The starting design is a 77-residue helical minibinder that lays its second and third helices against the RCK C-terminal domain of RB4869, an uncharacterized transporter from Rhodopirellula baltica. Every structure and binding outcome here is a computational prediction, not a measurement.

Target: GQSSAEIAESNSIGRRVVRIANPVVSGKRPSDIVAFADSPCQMSRVQREGRWRPTPPDYQFEIGDDVMLVGGASEIRRVSETLGE

Starting binder: KDFDGPIKELEKALKGLKAEGVDDKAPKILIRFMELLIKKAKKSDDPDESFDLASAVAQLAPKAPKAVKKAKARAAQ

Structure prediction before any mutation:
């Protein structure tokens, strides 16, 4: 069977949809947000007006967007708190 | 899976980066994270999950070689 370390590492990666609600991040890029820039956490998709699309390379946060975060549980939690979970 | 080809190319690049054996925290964290993403993407039966994981690997792919290069420059000083 798989080693305990392999199972733990594999199970630590997750995805979470987060609604952008913190006005502090509005208009900023992910690279401008310390909690995000210092994290390996990535955004794979964004939803605006009911349409999911791949995150554009020049994405800027807007209140009301949903974003799909990909990363470890602690990274996702930390980034989510910043974005306005 | 629709993403098997791109994932295999990223796996090859990742193996090359690991083989360089850089003893620096920054590239090691990125390399390990990419390994975990690839492992999960290969095991996933969910196309949306596979897309999300592959997209994350693709977003990280240009960052890992840069981190290795910076680590080598630091070690050479």
């Amino acid at each position: 069977g798989q080693s305990s370390a392999e199972i733990a590492e594999s199970n630590s990666i997750g995805r979470r949809v987060v609604r952008i609600a913190n006005p502090v991040v509005s208009g900023k890029r992910p690279s401008d947000i310390v909690a995000f820039a210092d994290s390996p956490c990535q955004m794979s998709r964004v939803q605006r007006e009911g349409r999911w699309r791949p995150t554009p390379p020049d994405y800027q946060f807007e209140i009301g967007d949903d974003v799909m975060l990909v990363g470890g549980a602690s990274e996702i939690r930390r980034v989510s708190e910043t974005l306005g979970e | 899976k629709d993403f098997d080809g791109p994932i295999k190319e990223l796996e090859k690049a990742l193996k090359g980066l690991k083989a360089e054996g850089v003893d620096d925290k920054a590239p090691k964290i990125l390399i390990r994270f990419m390994e975990l993403l690839i492992k999960k993407a290969k095991k996933s039966d969910d196309p949306d999950e596979s897309f999300d994981l592959a997209s994350a690997v693709a977003q990280l792919a240009p960052k890992a070689p840069k981190a290795v290069k910076k680590a080598k420059a630091r070690a050479a000083q």

On binder helix 2, F33, L36, L37 and K40 gather around target I13, with F33 also reaching target P40 and G71. Helix 3 lies across the target's strands. There, binder D52 forms salt bridges with target R15 and R45 and a hydrogen bond to target S44, while binder F51 rests against target R45 and P54. Farther along, binder A56, Q59 and L60 surround target Q42.

## Step 1: positions 37 and 48

The verdict on L to G at position 37 with D to Q at position 48 is improved predicted binding over the start. Glycine gives up most of the contact with target I13, and position 48 still only grazes target R15 and R45. Binder L60 gains target P40 while L36 and K40 each shed a contact, so the helices may be settling differently. This becomes the current lead.

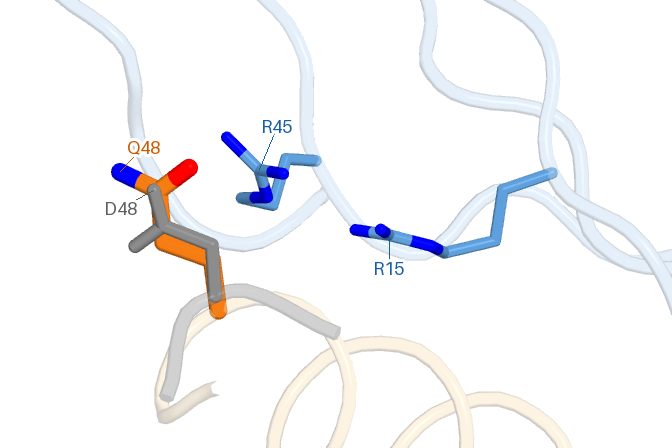
D to Q at position 48, with the old side chain gray, the new one orange, and target R15 and R45 blue. Only one of the repeated predictions is pictured each time, with dashes for its possible hydrogen bonds; some don't hold up in repeat predictions, and the text doesn't count them.

## Step 2: positions 33, 55 and 66

Think of F to H at position 33, S to A at 55 and K to V at 66 as a predicted upgrade. Histidine keeps a ring against target I13, P40 and G71, loses V70, and adds a hydrogen bond to the G72 backbone that phenylalanine cannot make. Alanine sits more snugly on target S44. Either could help, while position 66 stays off the interface. All three carry forward.

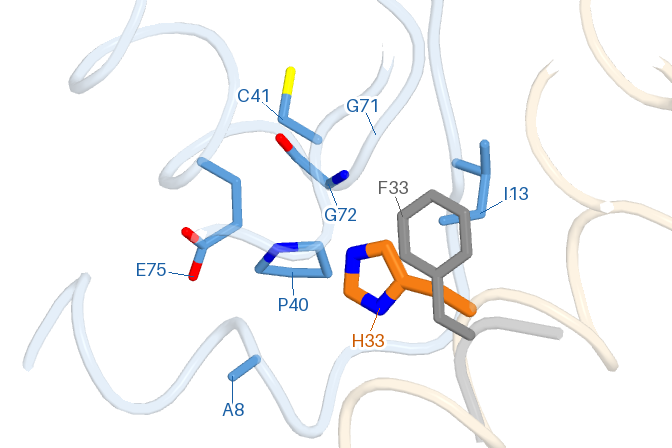
F to H at position 33, among target I13, P40, G71 and G72.

## Step 3: positions 6 and 26

Computed against the current lead, P to T at position 6 with A to K at 26 is strongly negative for binding. Neither site holds the target, yet binder I29 and L30 lose target P40, and binder H33 loses target G71. An indirect shift of helix 2 is plausible. Both are dropped.

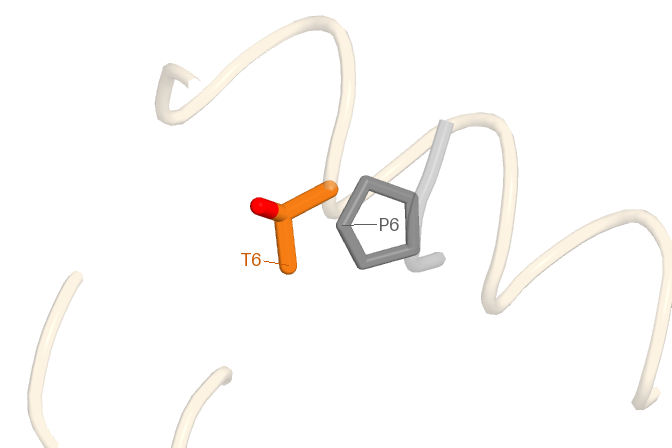
P to T at position 6, with no target residue close enough to draw.

## Step 4: positions 36 and 46

Per the model, binding after L to I at position 36 and D to P at 46 moves sharply downward, and the binder cannot be placed reliably. In the current lead, the leucine touches target N11 and I13 and the aspartate pairs with target R15. Proline removes that charge and constrains the loop, while isoleucine branches closer to the helix backbone. Either might hurt.

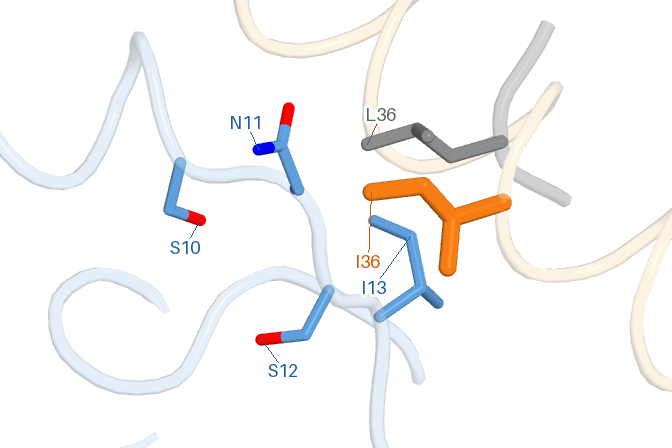
L to I at position 36, overlaid on the earlier pose beside target N11 and I13.

## Step 5: positions 29, 32 and 56

The mutant with I to A at position 29, R to A at 32 and A to V at 56 should bind far less avidly than the current lead. Its placement is uncertain. The alanines remove side chains that touched target P40 and hydrogen-bonded to target S10 and N11, and valine may crowd the spot against target Q42 and V70.

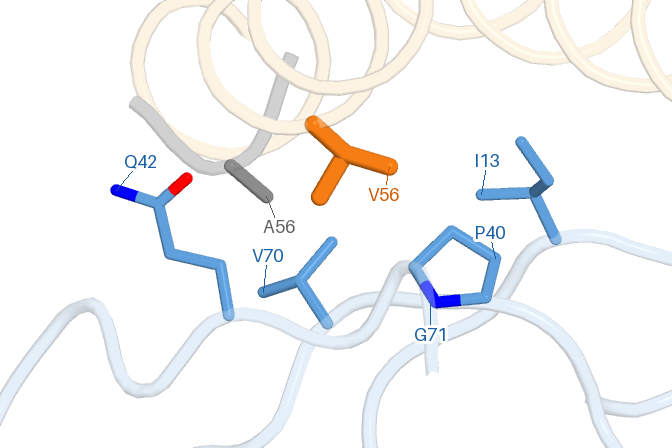
A to V at position 56, near target Q42 and V70.

## Step 6: positions 30, 37 and 49

For L to F at position 30, G to S at 37 and E to Y at 49, the verdict is greatly reduced predicted binding. No dependable complex emerges. Tyrosine forfeits the glutamate's salt bridge with target R15, and the other substitutions add bulk near target P40 and I13, but their effects cannot be separated.

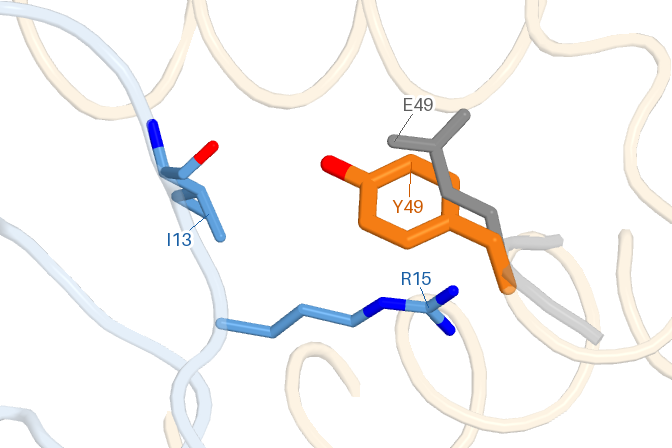
E to Y at position 49, beside target I13 and R15.

## Step 7: positions 35, 41 and 65

Treat E to D at position 35, A to L at 41 and P to G at 65 as an upgrade to modelled binding. None contacts the target consistently, so the effect is presumably indirect, perhaps through helix geometry. Binder K63 gains hydrogen bonds to the target backbone at F36 and S39, and binder K40 regains target I13, although binder H33 loses target G71 and G72. This is now the current lead.

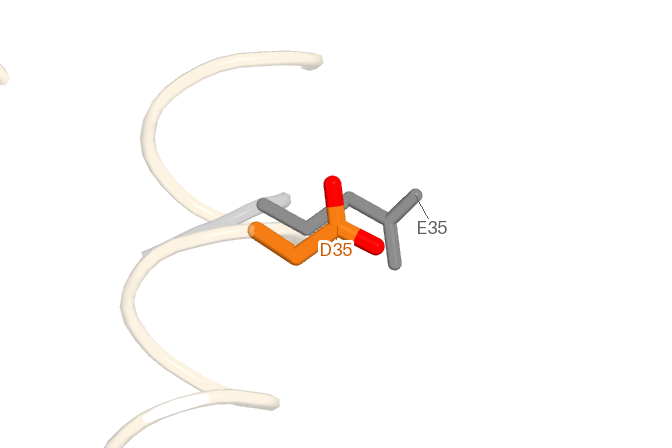
E to D at position 35, with no target residue within drawing range.

## Step 8: positions 52 and 55

With D to G at position 52 and A to E at 55, the computed outcome is heavily negative, with no trustworthy docking. Glycine erases the aspartate's links to target R15, R45 and S44. Glutamate supplies an acid one turn away but apparently cannot compensate, and it may be too big where alanine met target S44.

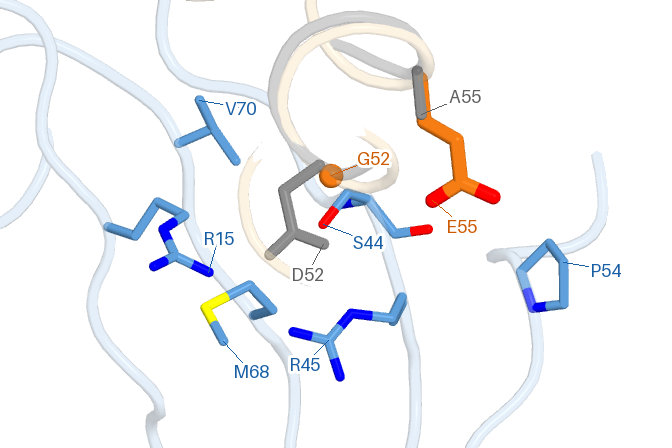
D to G at position 52 and A to E at 55, overlaid on the earlier pose near target R15, S44 and R45.

## Step 9: positions 36, 49 and 60

After L to S at position 36, E to N at 49 and L to Q at 60, modelled binding falls steeply and the pose is unresolved. One leucine covered target N11 and I13, the other P40 and Q42, so polar replacements probably sacrifice useful burial. Asparagine also removes a negative charge beside target R15.

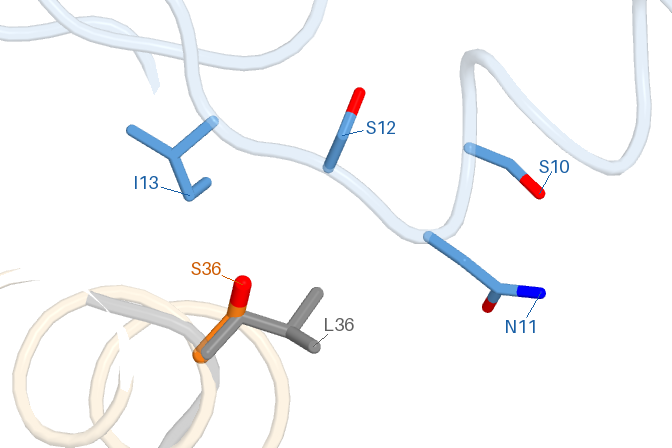
L to S at position 36, overlaid on the earlier pose by target N11 and I13.

## Step 10: positions 36 and 59

The mutant carrying L to D at position 36 and Q to V at 59 is expected to bind much less avidly than the current lead. Aspartate trades the leucine's packing for contact with target S12 and a hydrogen bond to the I13 backbone. Valine still touches target Q42 but cannot keep the glutamine's hydrogen bond to the M43 backbone. Binder H33 shifts toward target S10 and N11, and both it and binder I29 leave target P40. New polar contacts apparently do not cover these losses.

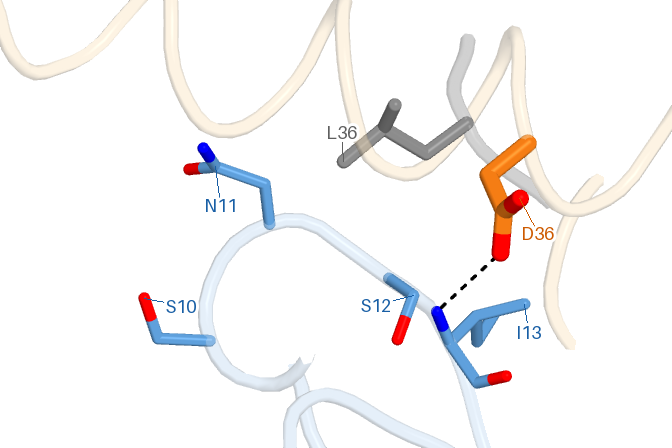
L to D at position 36, against target S10 through I13.

## Step 11: positions 52, 55 and 63

The verdict on D to I at position 52, A to I at 55 and K to F at 63 is much weaker predicted binding, without a credible arrangement. These hydrophobic side chains can reproduce neither the salt bridges to target R15 and R45 nor the lysine's hydrogen bonds to the target backbone, which likely explains the drop.

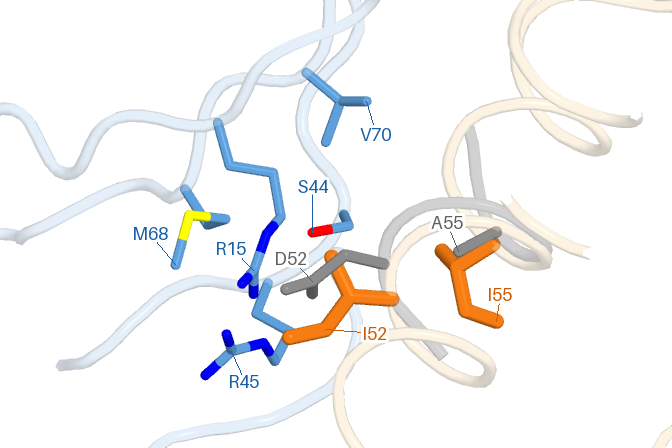
D to I at position 52 and A to I at 55, overlaid on the earlier pose near target R15, S44 and R45.

## Step 12: positions 51 and 52

Think of F to Y at position 51 with D to E at 52 as a major predicted downgrade. Both are conservative, yet the binder no longer docks convincingly. The added hydroxyl may fit poorly by target R45 and P54, or the longer acid may miss the geometry set by target R15, S44 and R45.

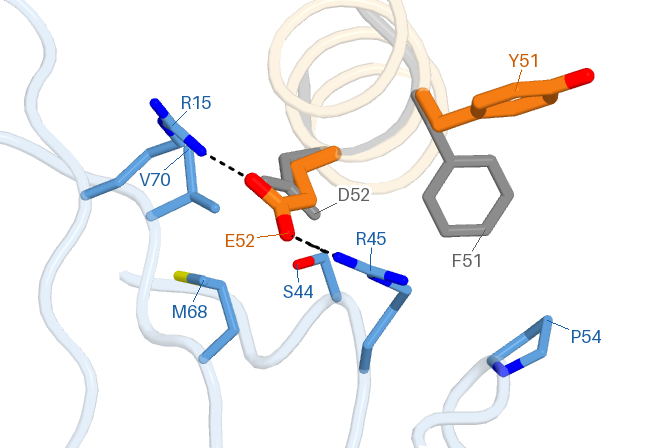
F to Y at position 51 and D to E at 52, with target R15, S44, R45 and P54.

## Step 13: positions 33 and 51

Computed against the current lead, H to W at position 33 with F to M at 51 comes out strongly negative. Tryptophan keeps target I13 and P40 and adds G71 and G72, but methionine lets go of target R45 and P54. Losing the flat ring at 51 is a reasonable suspect, although tryptophan's bulk could also be costly.

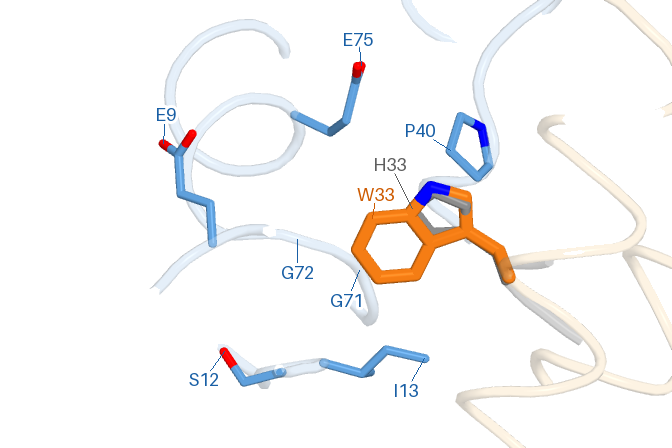
H to W at position 33, among target I13, P40, G71 and G72.

## Step 14: positions 49 and 51

Per the model, E to Y at position 49 with F to T at 51 sends binding far downward, leaving no reliable pose. Threonine is probably too short to span target R45 and P54 as phenylalanine does, and tyrosine again removes the acid next to target R15.

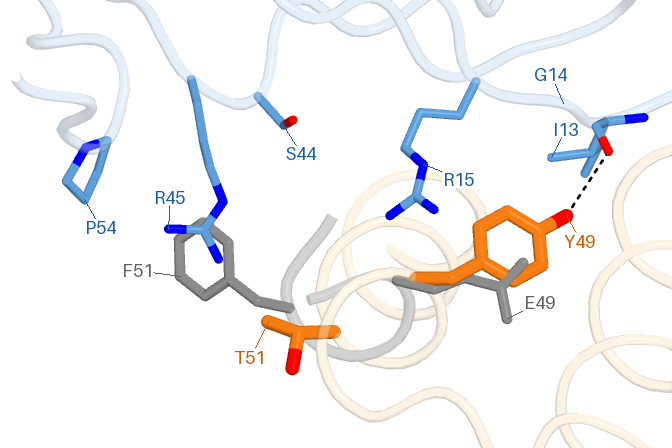
E to Y at position 49 and F to T at 51, near target R15, R45 and P54.

## Step 15: positions 36 and 52

With L to N at position 36 and D to L at 52, the binder is predicted to hold the target far less avidly, and its position is unclear. The chemistry looks mismatched at both sites: a polar amide by hydrophobic target I13, and a hydrocarbon between the target's arginines. The step 7 design remains the current lead.

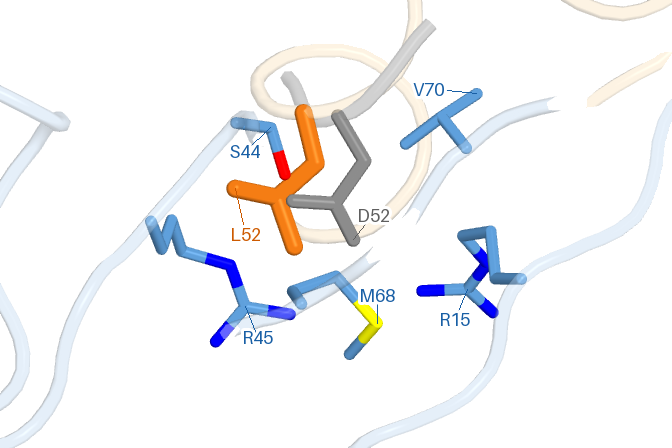
D to L at position 52, overlaid on the earlier pose by target R15, S44 and R45.

## Step 16: positions 30 and 48

The verdict on L to R at position 30 with Q to D at 48 is improved predicted binding. Arginine's long stem preserves contact with target P40 while its tip can hydrogen-bond to the backbone of target A37 and D38, a plausible source of the gain. Position 48 returns to its original aspartate, loosening contact with target R45 but restoring nearby negative charge. Binder H33 recovers target G71 and G72, and binder K63 switches its hydrogen bonding to target Q42. Both substitutions are kept.

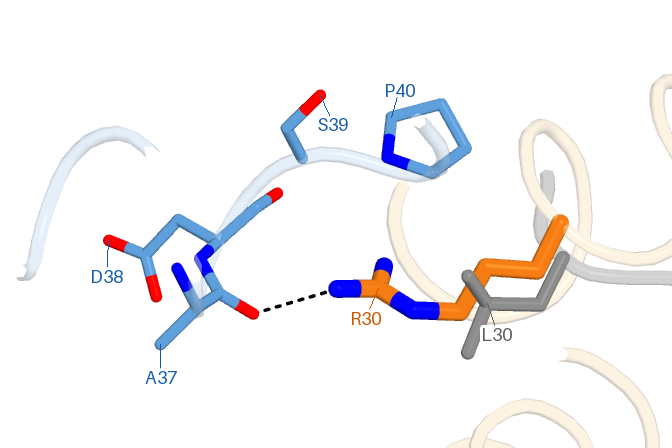
L to R at position 30, alongside target A37 through P40.

## Step 17: positions 40, 52 and 59

Consider K to S at position 40, D to Y at 52 and Q to N at 59 a large downgrade to computed binding. The binder adopts a different pose. Serine loses the hydrogen bond to the target's I13 backbone, tyrosine lies on target S44, R45, R53 and P54 without salt bridges, and asparagine moves to target T55 and P57. Lost polar anchors may be letting the binder slide.

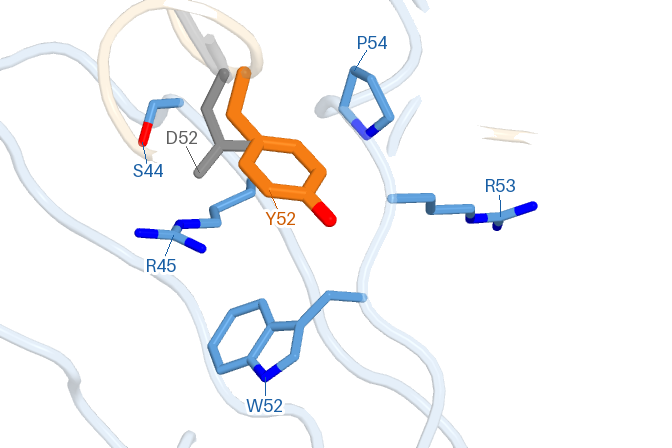
D to Y at position 52, with the old binder overlaid on the new pose near target S44, R45, R53 and P54.

## Step 18: positions 52 and 63

For D to H at position 52 with K to E at 63, the computed result is far below the current lead, with no settled binding mode. Histidine lacks the negative charge that suits target R15 and R45. Glutamate reverses the charge of a residue that hydrogen-bonded to target Q42, and might be repelled by target D38.

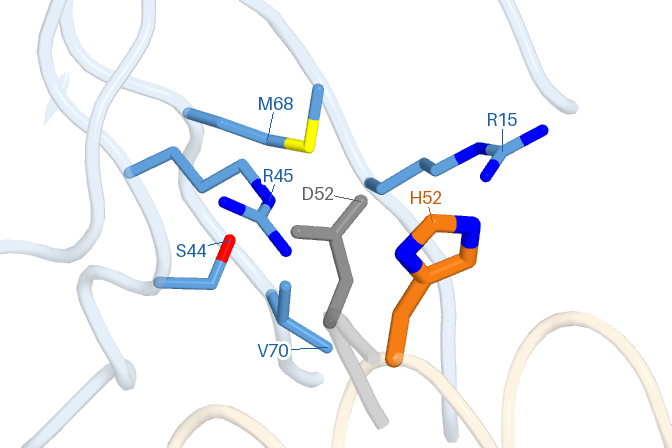
D to H at position 52, facing target R15, S44 and R45.

## Step 19: positions 30 and 49

Following R to K at position 30 and E to W at 49, modelled binding moves sharply downward. Lysine gains a salt bridge to target E75 but loses the backbone hydrogen bonds to target A37 and D38. Tryptophan spreads over target I13, G14 and R15. Meanwhile binder I29 and H33 lose target P40 and binder L36 loses target I13, suggesting that helix 2 is less well seated. Neither is kept.

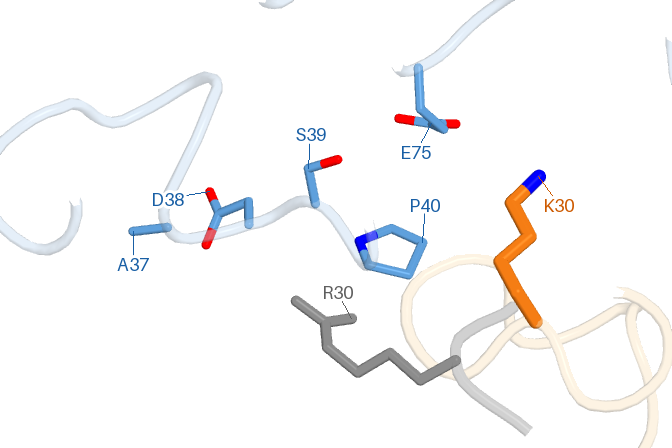
R to K at position 30, near target A37, D38, P40 and E75.

## What the predictions favor

The best design is the one from step 16, predicted to bind far better than the start, with a confidently modelled interface.

Final binder: KDFDGPIKELEKALKGLKAEGVDDKAPKIRIRHMDLGIKKLKKSDDPDESFDLAAAVAQLAPKAGVAVKKAKARAAQ

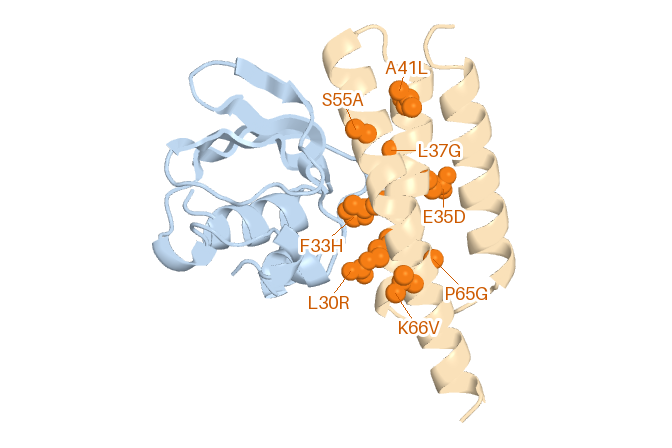
The final complex, with the target pale blue, the binder pale orange, and side chains that differ from the start as orange spheres.

Every step changes several residues, so single-position preferences are inferences. On binder helix 3, the predictions favor aspartate at 52, bridging target R15 and R45 and hydrogen-bonding to S44. Every variant replacing it fares far worse, even with glutamate. They also favor phenylalanine at 51 against target R45 and P54, acids at 49 and loop position 46 near target R15, and small residues at 55 and 56. Around target Q42, they favor leucine at 60, lysine at 63 and glutamine at 59, which reaches the target's M43 backbone.

On helix 2, the predictions favor covering target I13 and P40 while hydrogen-bonding to the surrounding backbone. Binder I29 and L36 provide nonpolar surface, R30 and H33 do both jobs, R32 and K40 add hydrogen bonds, and glycine is accommodated at 37.

They argue against polar residues at binder position 36, extra bulk at 55 or 56, aromatics at 49, and new contacts gained at the expense of the packing on target I13 and P40.